Client: My target is a bacterial acyl carrier protein, and my binder is an antibody Fv.

Target: MTNEEIIEKIRTTLAEEFEVDVETIQPDAPLIETLEMDSLDFVDMVVLIEQNFGFTVNGNDFVNIKTFQDFYDFIIEHLDKPNDGMEG

Starting design: VH: EVQLVESGGGLVKPGGSLRLSCAASGFTFSSYLMHWVRQTPEKRLEWVATIDHLFFVSYFPDSVKGRFTISRDNAKNSLYLQMNSLRAEDTAVYYCARHYLDYSDPGSHYMDVWGQGTTVTVSS VL: DIVMTQTPLSLSVTPGQPASISCKSSQRLEGISGLDRLNWYLQKPGQSPQLLIYYASNRYSGVPDRFSGSGSGTDFTLKISRVEAEDVGVYYCMQYRRRPYTFGGGTKVEIK

In silico complex, binder last:
Amino acid sequence: MTNEEIIEKIRTTLAEEFEVDVETIQPDAPLIETLEMDSLDFVDMVVLIEQNFGFTVNGNDFVNIKTFQDFYDFIIEHLDKPNDGMEG
Amino acid sequence: EVQLVESGGGLVKPGGSLRLSCAASGFTFSSYLMHWVRQTPEKRLEWVATIDHLFFVSYFPDSVKGRFTISRDNAKNSLYLQMNSLRAEDTAVYYCARHYLDYSDPGSHYMDVWGQGTTVTVSS
Amino acid sequence: DIVMTQTPLSLSVTPGQPASISCKSSQRLEGISGLDRLNWYLQKPGQSPQLLIYYASNRYSGVPDRFSGSGSGTDFTLKISRVEAEDVGVYYCMQYRRRPYTFGGGTKVEIK
């Protein structure tokens, strides 16, 4: 998948899961506030990431994700690496 | 052992205020999302408030939004519910509850431990 | 808001006999993974609620295997294979798929 295809897959999946207008999911928009999330939603996101992208993440990996672009970068970075060596 | 102990309930007139406290022990309080849930005299259970441990966001149902505030002091292992503009329908036993979460094994979360409750009566 | 409807409102059960409690939600409770955000609680007389079942079918630690949960989507069932005296109380289902989190109205289980 190209980076553009990954981003669009994430956008449509989040819009469906959180029942928001996909147009509110913009790169610089705040993730938590836009989706009205809490830390429980990040448990669900671990499952969603594994099912859609085939890698496993740690709950601590989400602490520094603030915008949707941060989330896309996180996913793309993991797909490019053979292991789970992400920067905090 | 995991324990939650509520306090601060009592009798209050409509329009009044109360502050409930919940003392936590036996687990790393700062690592868990917490709730307040109340039980009416008719024995119905109603979710009242949630406060997150990572993002410090809070959420409320419309019935109490704008009147209740939830807060936590992780240094004191304590959860609080500030209740303002109290109404007769706020009469209930108020429980604090822990939301267990585990990010690593296939990811799971559920509200598991409840305190003993503290009784709030709003009456003229 | 997701409405949770429990039936029956009460049960009188001869000790050793099975009991079955239905919980129906006004919306589906599963997320993308298929995990149903549905818990069952028991409140024994004079006590606070205690968790029995999470994710519709998983027994919480220490819960006897005579309790089982089943169902998916909008239709859920709690079964007690052989009711014991200690199982007396009010059973509640709860959804936490979407805020506001909501509970069923409760099912009172008594021994006759």

What is the site like?

Consultant: It is a mostly helical, acidic surface with exposed hydrophobic side chains. All structures and binding changes here are computed, not measured. Numbering runs sequentially along each chain, and each variant is built on and compared with the reference, the best design so far.

Client: Should I prioritize heavy-chain p.Pro106Tyr?

Consultant: There is no particular reason to; predicted binding is about the same. This CDR-H3 proline grazes target Val47. Tyrosine rests against target Val46 instead, while heavy-chain Tyr103 loses target Phe42. The starting design remains the reference.

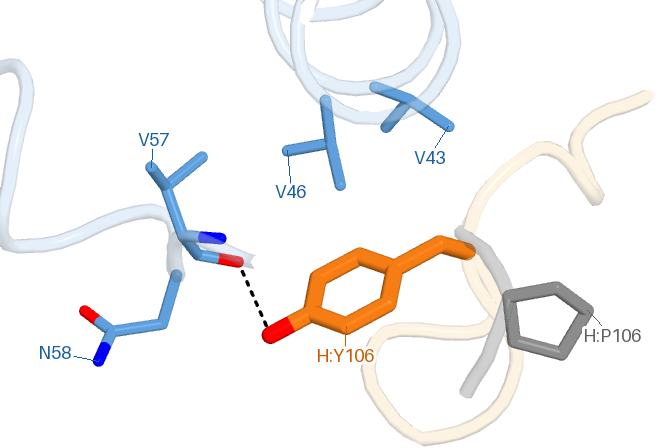
Heavy-chain p.Pro106Tyr, with the old side chain gray, the new one orange, and target Val43, Val46, Val57 and Asn58 blue. Here and below, any dashes link polar atoms that lie close in one sampled model; the text follows the consensus of the predictions, so the two can differ.

Client: How would you classify heavy-chain p.Gly107Trp?

Consultant: Neutral for predicted affinity. The CDR-H3 glycine has no lasting contact, whereas tryptophan lies against target Val43, Val46, Asn58 and Gly59. Covering more surface does not necessarily help.

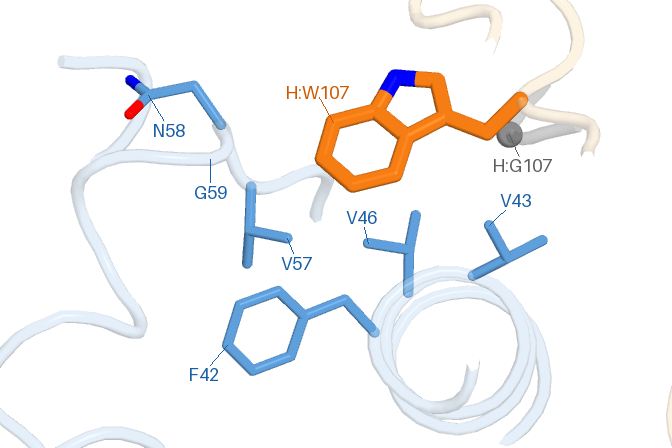
Heavy-chain p.Gly107Trp beside target Val43, Val46, Asn58 and Gly59.

Client: Where does heavy-chain p.Gly107Tyr land relative to the reference?

Consultant: On par, as modelled. Unlike glycine, tyrosine reaches target Val47, and heavy-chain Pro106 settles there too. Neither aromatic edit at 107 is kept.

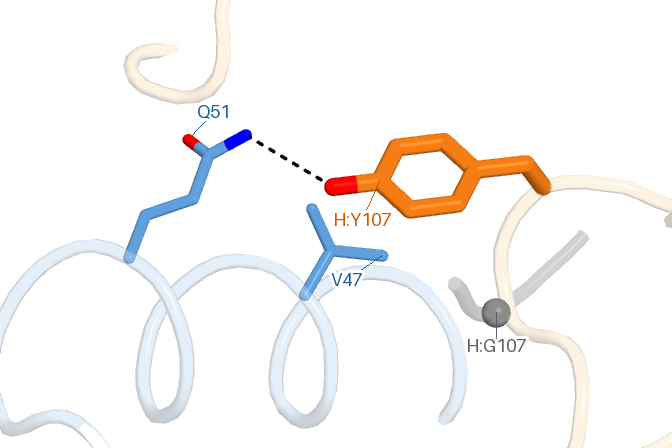
Heavy-chain p.Gly107Tyr near target Val47 and Gln51, with the old binder overlaid on the new pose.

Client: What does heavy-chain p.Asp102Phe do to binding?

Consultant: It leaves predicted binding essentially unchanged. The CDR-H3 aspartate has no stable target partner, and phenylalanine only brushes target Val43, suggesting a peripheral position.

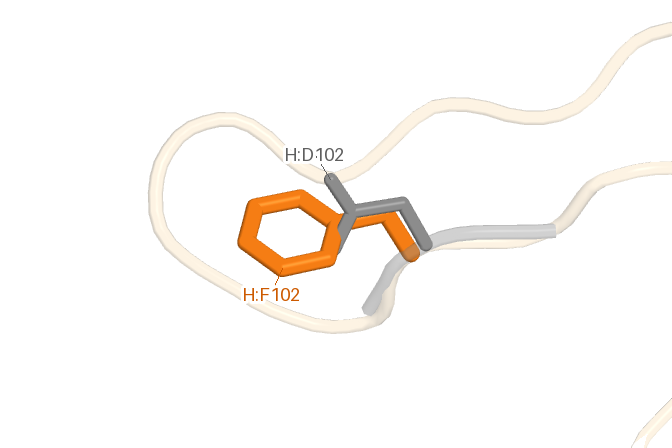
Heavy-chain p.Asp102Phe, with no target residue close enough to draw.

Client: Is binding enhanced by light-chain p.Tyr101Arg?

Consultant: No, it is predicted to be essentially unaltered. In CDR-L3, tyrosine skims target Asp38 and Leu40, while arginine forms a salt bridge with Asp38. That aspartate already pairs with light-chain Arg99, so another positive charge may add little.

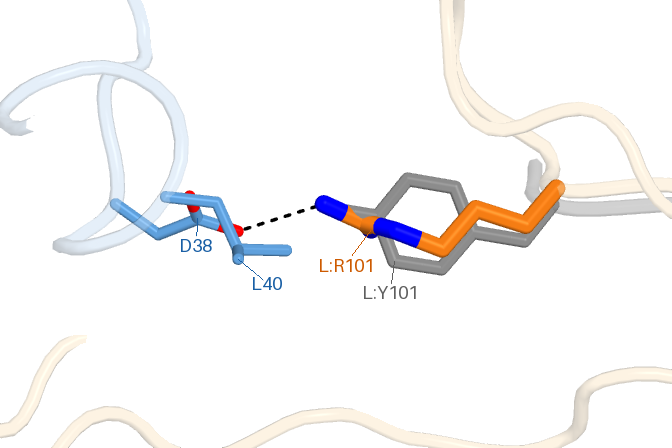
Light-chain p.Tyr101Arg with target Asp38 and Leu40.

Client: Should light-chain p.Ile32Pro be a priority?

Consultant: Yes, predicted binding rises sharply, and this becomes the reference. The CDR-L1 isoleucine sits against target Glu17 and Leu48. Proline keeps both, adds target Asp44 and Val47, and makes a backbone hydrogen bond to target Gln51. Light-chain Arg97 also gains a salt bridge to target Asp44. Proline restricts the backbone, which may hold the loop in a shape that fits these helices.

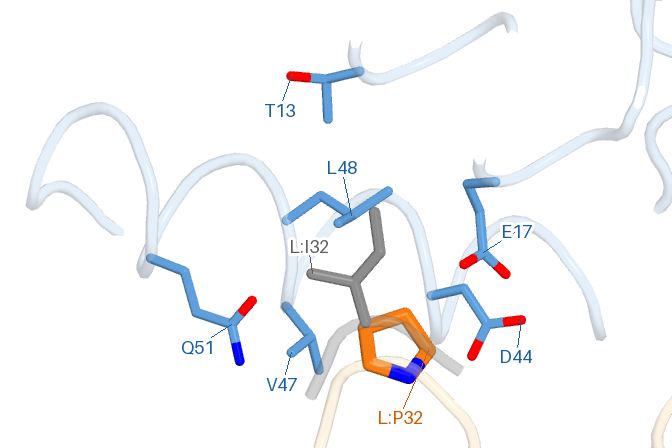
Light-chain p.Ile32Pro among target Glu17, Asp44, Val47, Leu48 and Gln51.

Client: On this reference, how do you classify heavy-chain p.Pro106Tyr?

Consultant: Affinity-enhancing in the prediction, so it is carried forward. Proline lightly touches target Val43 and Val47; tyrosine touches target Val43, Val46 and Glu50 just as lightly. Heavy-chain Tyr103 gains target Gly59 and Asn60, while CDR-H2 loses some packing. The edit's effect appears to depend on its background, and the contacts do not clearly explain the gain.

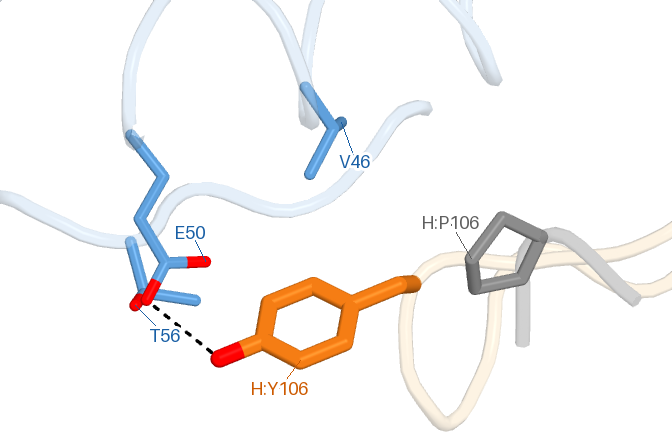
Heavy-chain p.Pro106Tyr near target Val46, Glu50 and Thr56, with the old binder overlaid on the new pose.

Client: Where does heavy-chain p.His53Pro rank?

Consultant: Below the reference in predicted binding. The CDR-H2 histidine hydrogen-bonds to target Ser39, which proline merely grazes. Heavy-chain Tyr103 also loses its bond to that serine's backbone. Proline has no polar side chain and may distort the loop as well.

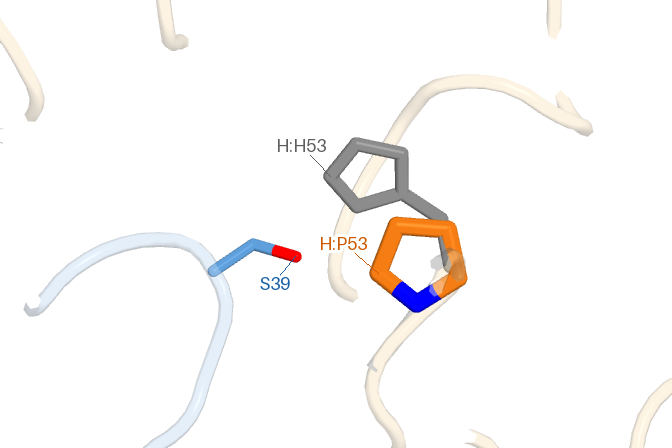
Heavy-chain p.His53Pro beside target Ser39.

Client: Explain the effect of heavy-chain p.Tyr103Arg.

Consultant: Computed binding stays about level. This CDR-H3 tyrosine bonds to the backbone of target Ser39 and lies against target Phe42, Val43, Gly59 and Asn60. Arginine holds no consistent contact, so the contacts leave this tolerance unexplained. Tyrosine stays.

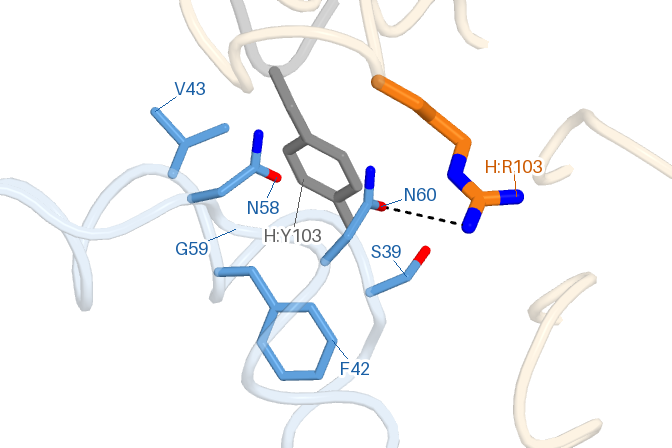
Heavy-chain p.Tyr103Arg with target Ser39, Phe42, Val43, Gly59 and Asn60.

Client: Does light-chain p.Arg99Ile enhance binding?

Consultant: No, predicted binding is greatly diminished. The CDR-L3 arginine forms a salt bridge with target Asp38 and a hydrogen bond to the backbone of target Glu36. An isoleucine side chain can do neither, which probably removes an anchor. The variant cannot be placed reliably, so its contacts are unknown.

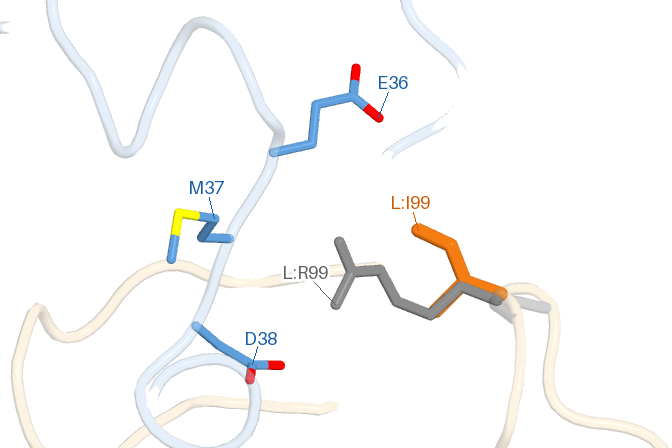
Light-chain p.Arg99Ile overlaid on the reference pose, near target Glu36, Met37 and Asp38.

Client: Should I prioritize light-chain p.Arg37Tyr?

Consultant: Yes, binding is expected to rise, and this is the new reference. In CDR-L1, arginine's salt bridge to target Asp44 gives way to tyrosine's hydrogen bond and packing with the same residue. A rigid ring with a hydroxyl may fit here better than a flexible charge, even opposite an acid.

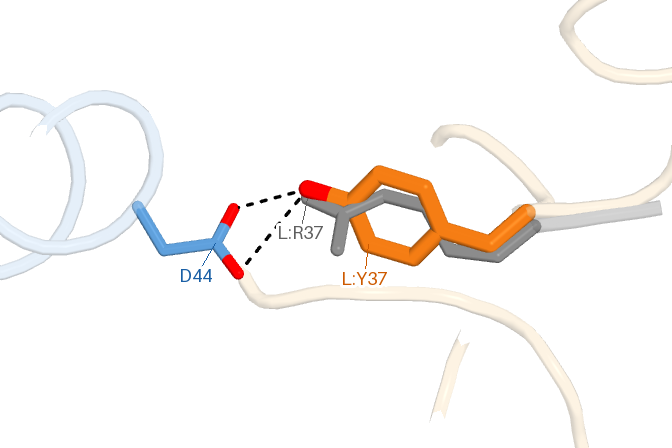
Light-chain p.Arg37Tyr beside target Asp44.

Client: How would you classify the reversal, heavy-chain p.Tyr106Pro?

Consultant: Neutral, by prediction. Tyrosine now rests on target Val46 and Glu50 and hydrogen-bonds to the latter, while proline keeps no regular contact. Those interactions seem dispensable in this background, though the reference retains tyrosine.

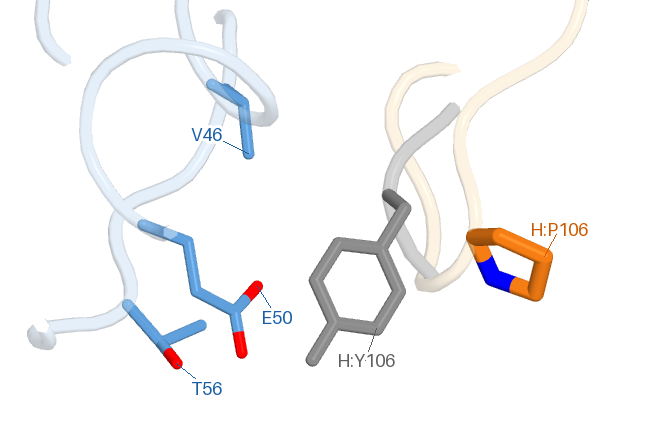
Heavy-chain p.Tyr106Pro with target Val46, Glu50 and Thr56.

Client: Where does heavy-chain p.Gly107Phe land?

Consultant: Below the reference, as modelled. Glycine brushes target Val43, but phenylalanine finds no lasting partner. Heavy-chain Tyr103 also loses its packing against target Val43 and its backbone bond to target Asn58. In this background, the ring may disturb CDR-H3 without compensating contacts of its own.

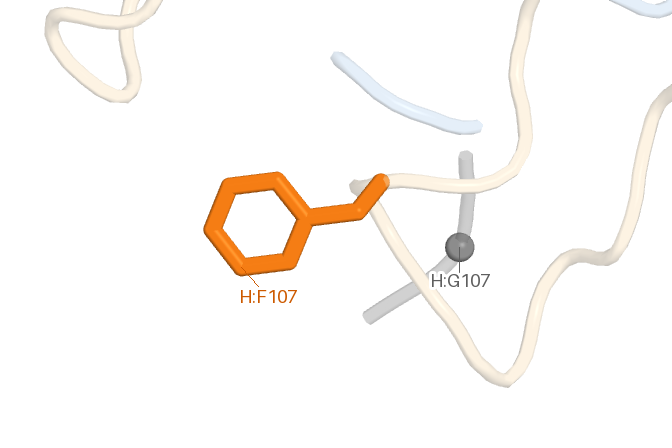
Heavy-chain p.Gly107Phe, with the old binder overlaid on the new pose and no target residue near enough to draw.

Client: What does the reversal light-chain p.Pro32Ile do?

Consultant: It severely impairs predicted binding. Isoleucine retains target Glu17 and Leu48 but gives up target Asp44, Val47 and the bond to Gln51. The preference for proline thus holds in both directions and in two backgrounds.

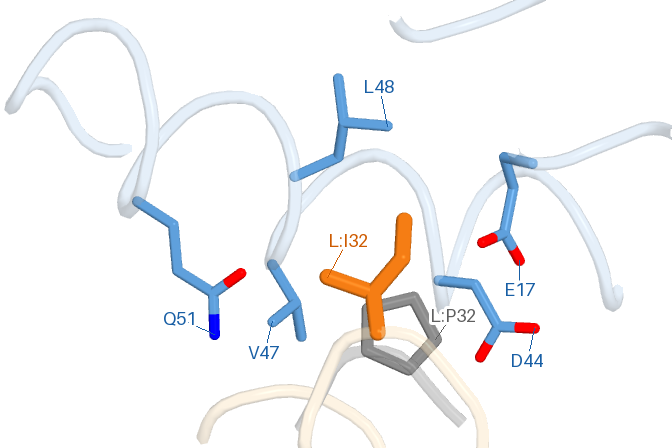
Light-chain p.Pro32Ile among target Glu17, Asp44, Val47, Leu48 and Gln51.

Client: Is binding enhanced by heavy-chain p.Leu33Trp?

Consultant: No, it is predicted to drop steeply. This CDR-H1 leucine nestles against target Asp38 and Leu40. Tryptophan may be too bulky for the space, though there is no trustworthy pose to show a clash.

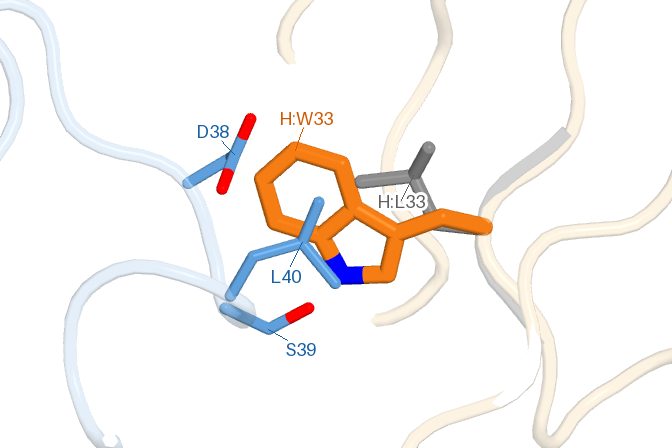
Heavy-chain p.Leu33Trp overlaid on the reference pose, near target Asp38, Ser39 and Leu40.

Client: Is light-chain p.Arg98Lys worth prioritizing?

Consultant: Not particularly; expected binding is about the same. The CDR-L3 arginine bonds to the backbone of target Glu17 and meets target Glu19 through packing and a salt bridge. Lysine keeps only the salt bridge, suggesting that either positive side chain serves.

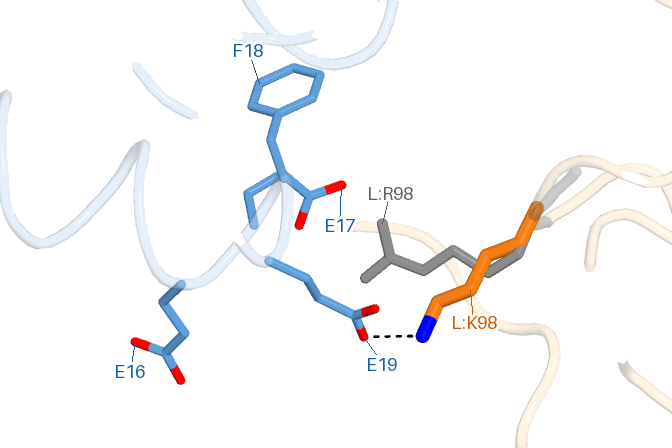
Light-chain p.Arg98Lys with target Glu16, Glu17, Phe18 and Glu19.

Client: Which design ranks best overall?

Consultant: The one carrying light-chain p.Ile32Pro + heavy-chain p.Pro106Tyr + light-chain p.Arg37Tyr. Its predicted binding is far better than the starting design's, and its interface is modelled with confidence.

Final design: VH: EVQLVESGGGLVKPGGSLRLSCAASGFTFSSYLMHWVRQTPEKRLEWVATIDHLFFVSYFPDSVKGRFTISRDNAKNSLYLQMNSLRAEDTAVYYCARHYLDYSDYGSHYMDVWGQGTTVTVSS VL: DIVMTQTPLSLSVTPGQPASISCKSSQRLEGPSGLDYLNWYLQKPGQSPQLLIYYASNRYSGVPDRFSGSGSGTDFTLKISRVEAEDVGVYYCMQYRRRPYTFGGGTKVEIK

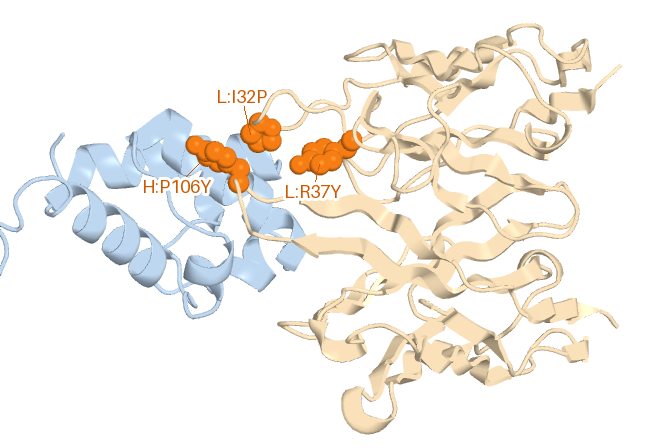
The whole final complex, with the target pale blue, the binder pale orange, and side chains that differ from the start as orange spheres.

Client: What does this target want from a binder?

Consultant: On the light chain, the predictions favor proline at 32 against target Glu17, Asp44, Val47 and Leu48, and tyrosine over arginine at 37 facing target Asp44. They favor arginine at 99 for target Asp38 and the Glu36 backbone, and accept arginine or lysine at 98 opposite target Glu19.

On the heavy chain, they favor a moderately sized hydrophobic residue, leucine, at 33 beside target Leu40, and a hydrogen-bonding histidine at 53 for target Ser39. The CDR-H3 positions tried are more forgiving: tyrosine at 106 helps in only one background, and Tyr103 is replaceable by arginine despite its contacts.

They argue against isoleucine at light-chain 32 or 99, tryptophan at heavy-chain 33 and proline at heavy-chain 53. Aromatic rings at heavy-chain 107 are neutral at best. Although the site is acidic, extra positive charge brings no automatic gain; local fit and well-placed polar partners appear to matter more.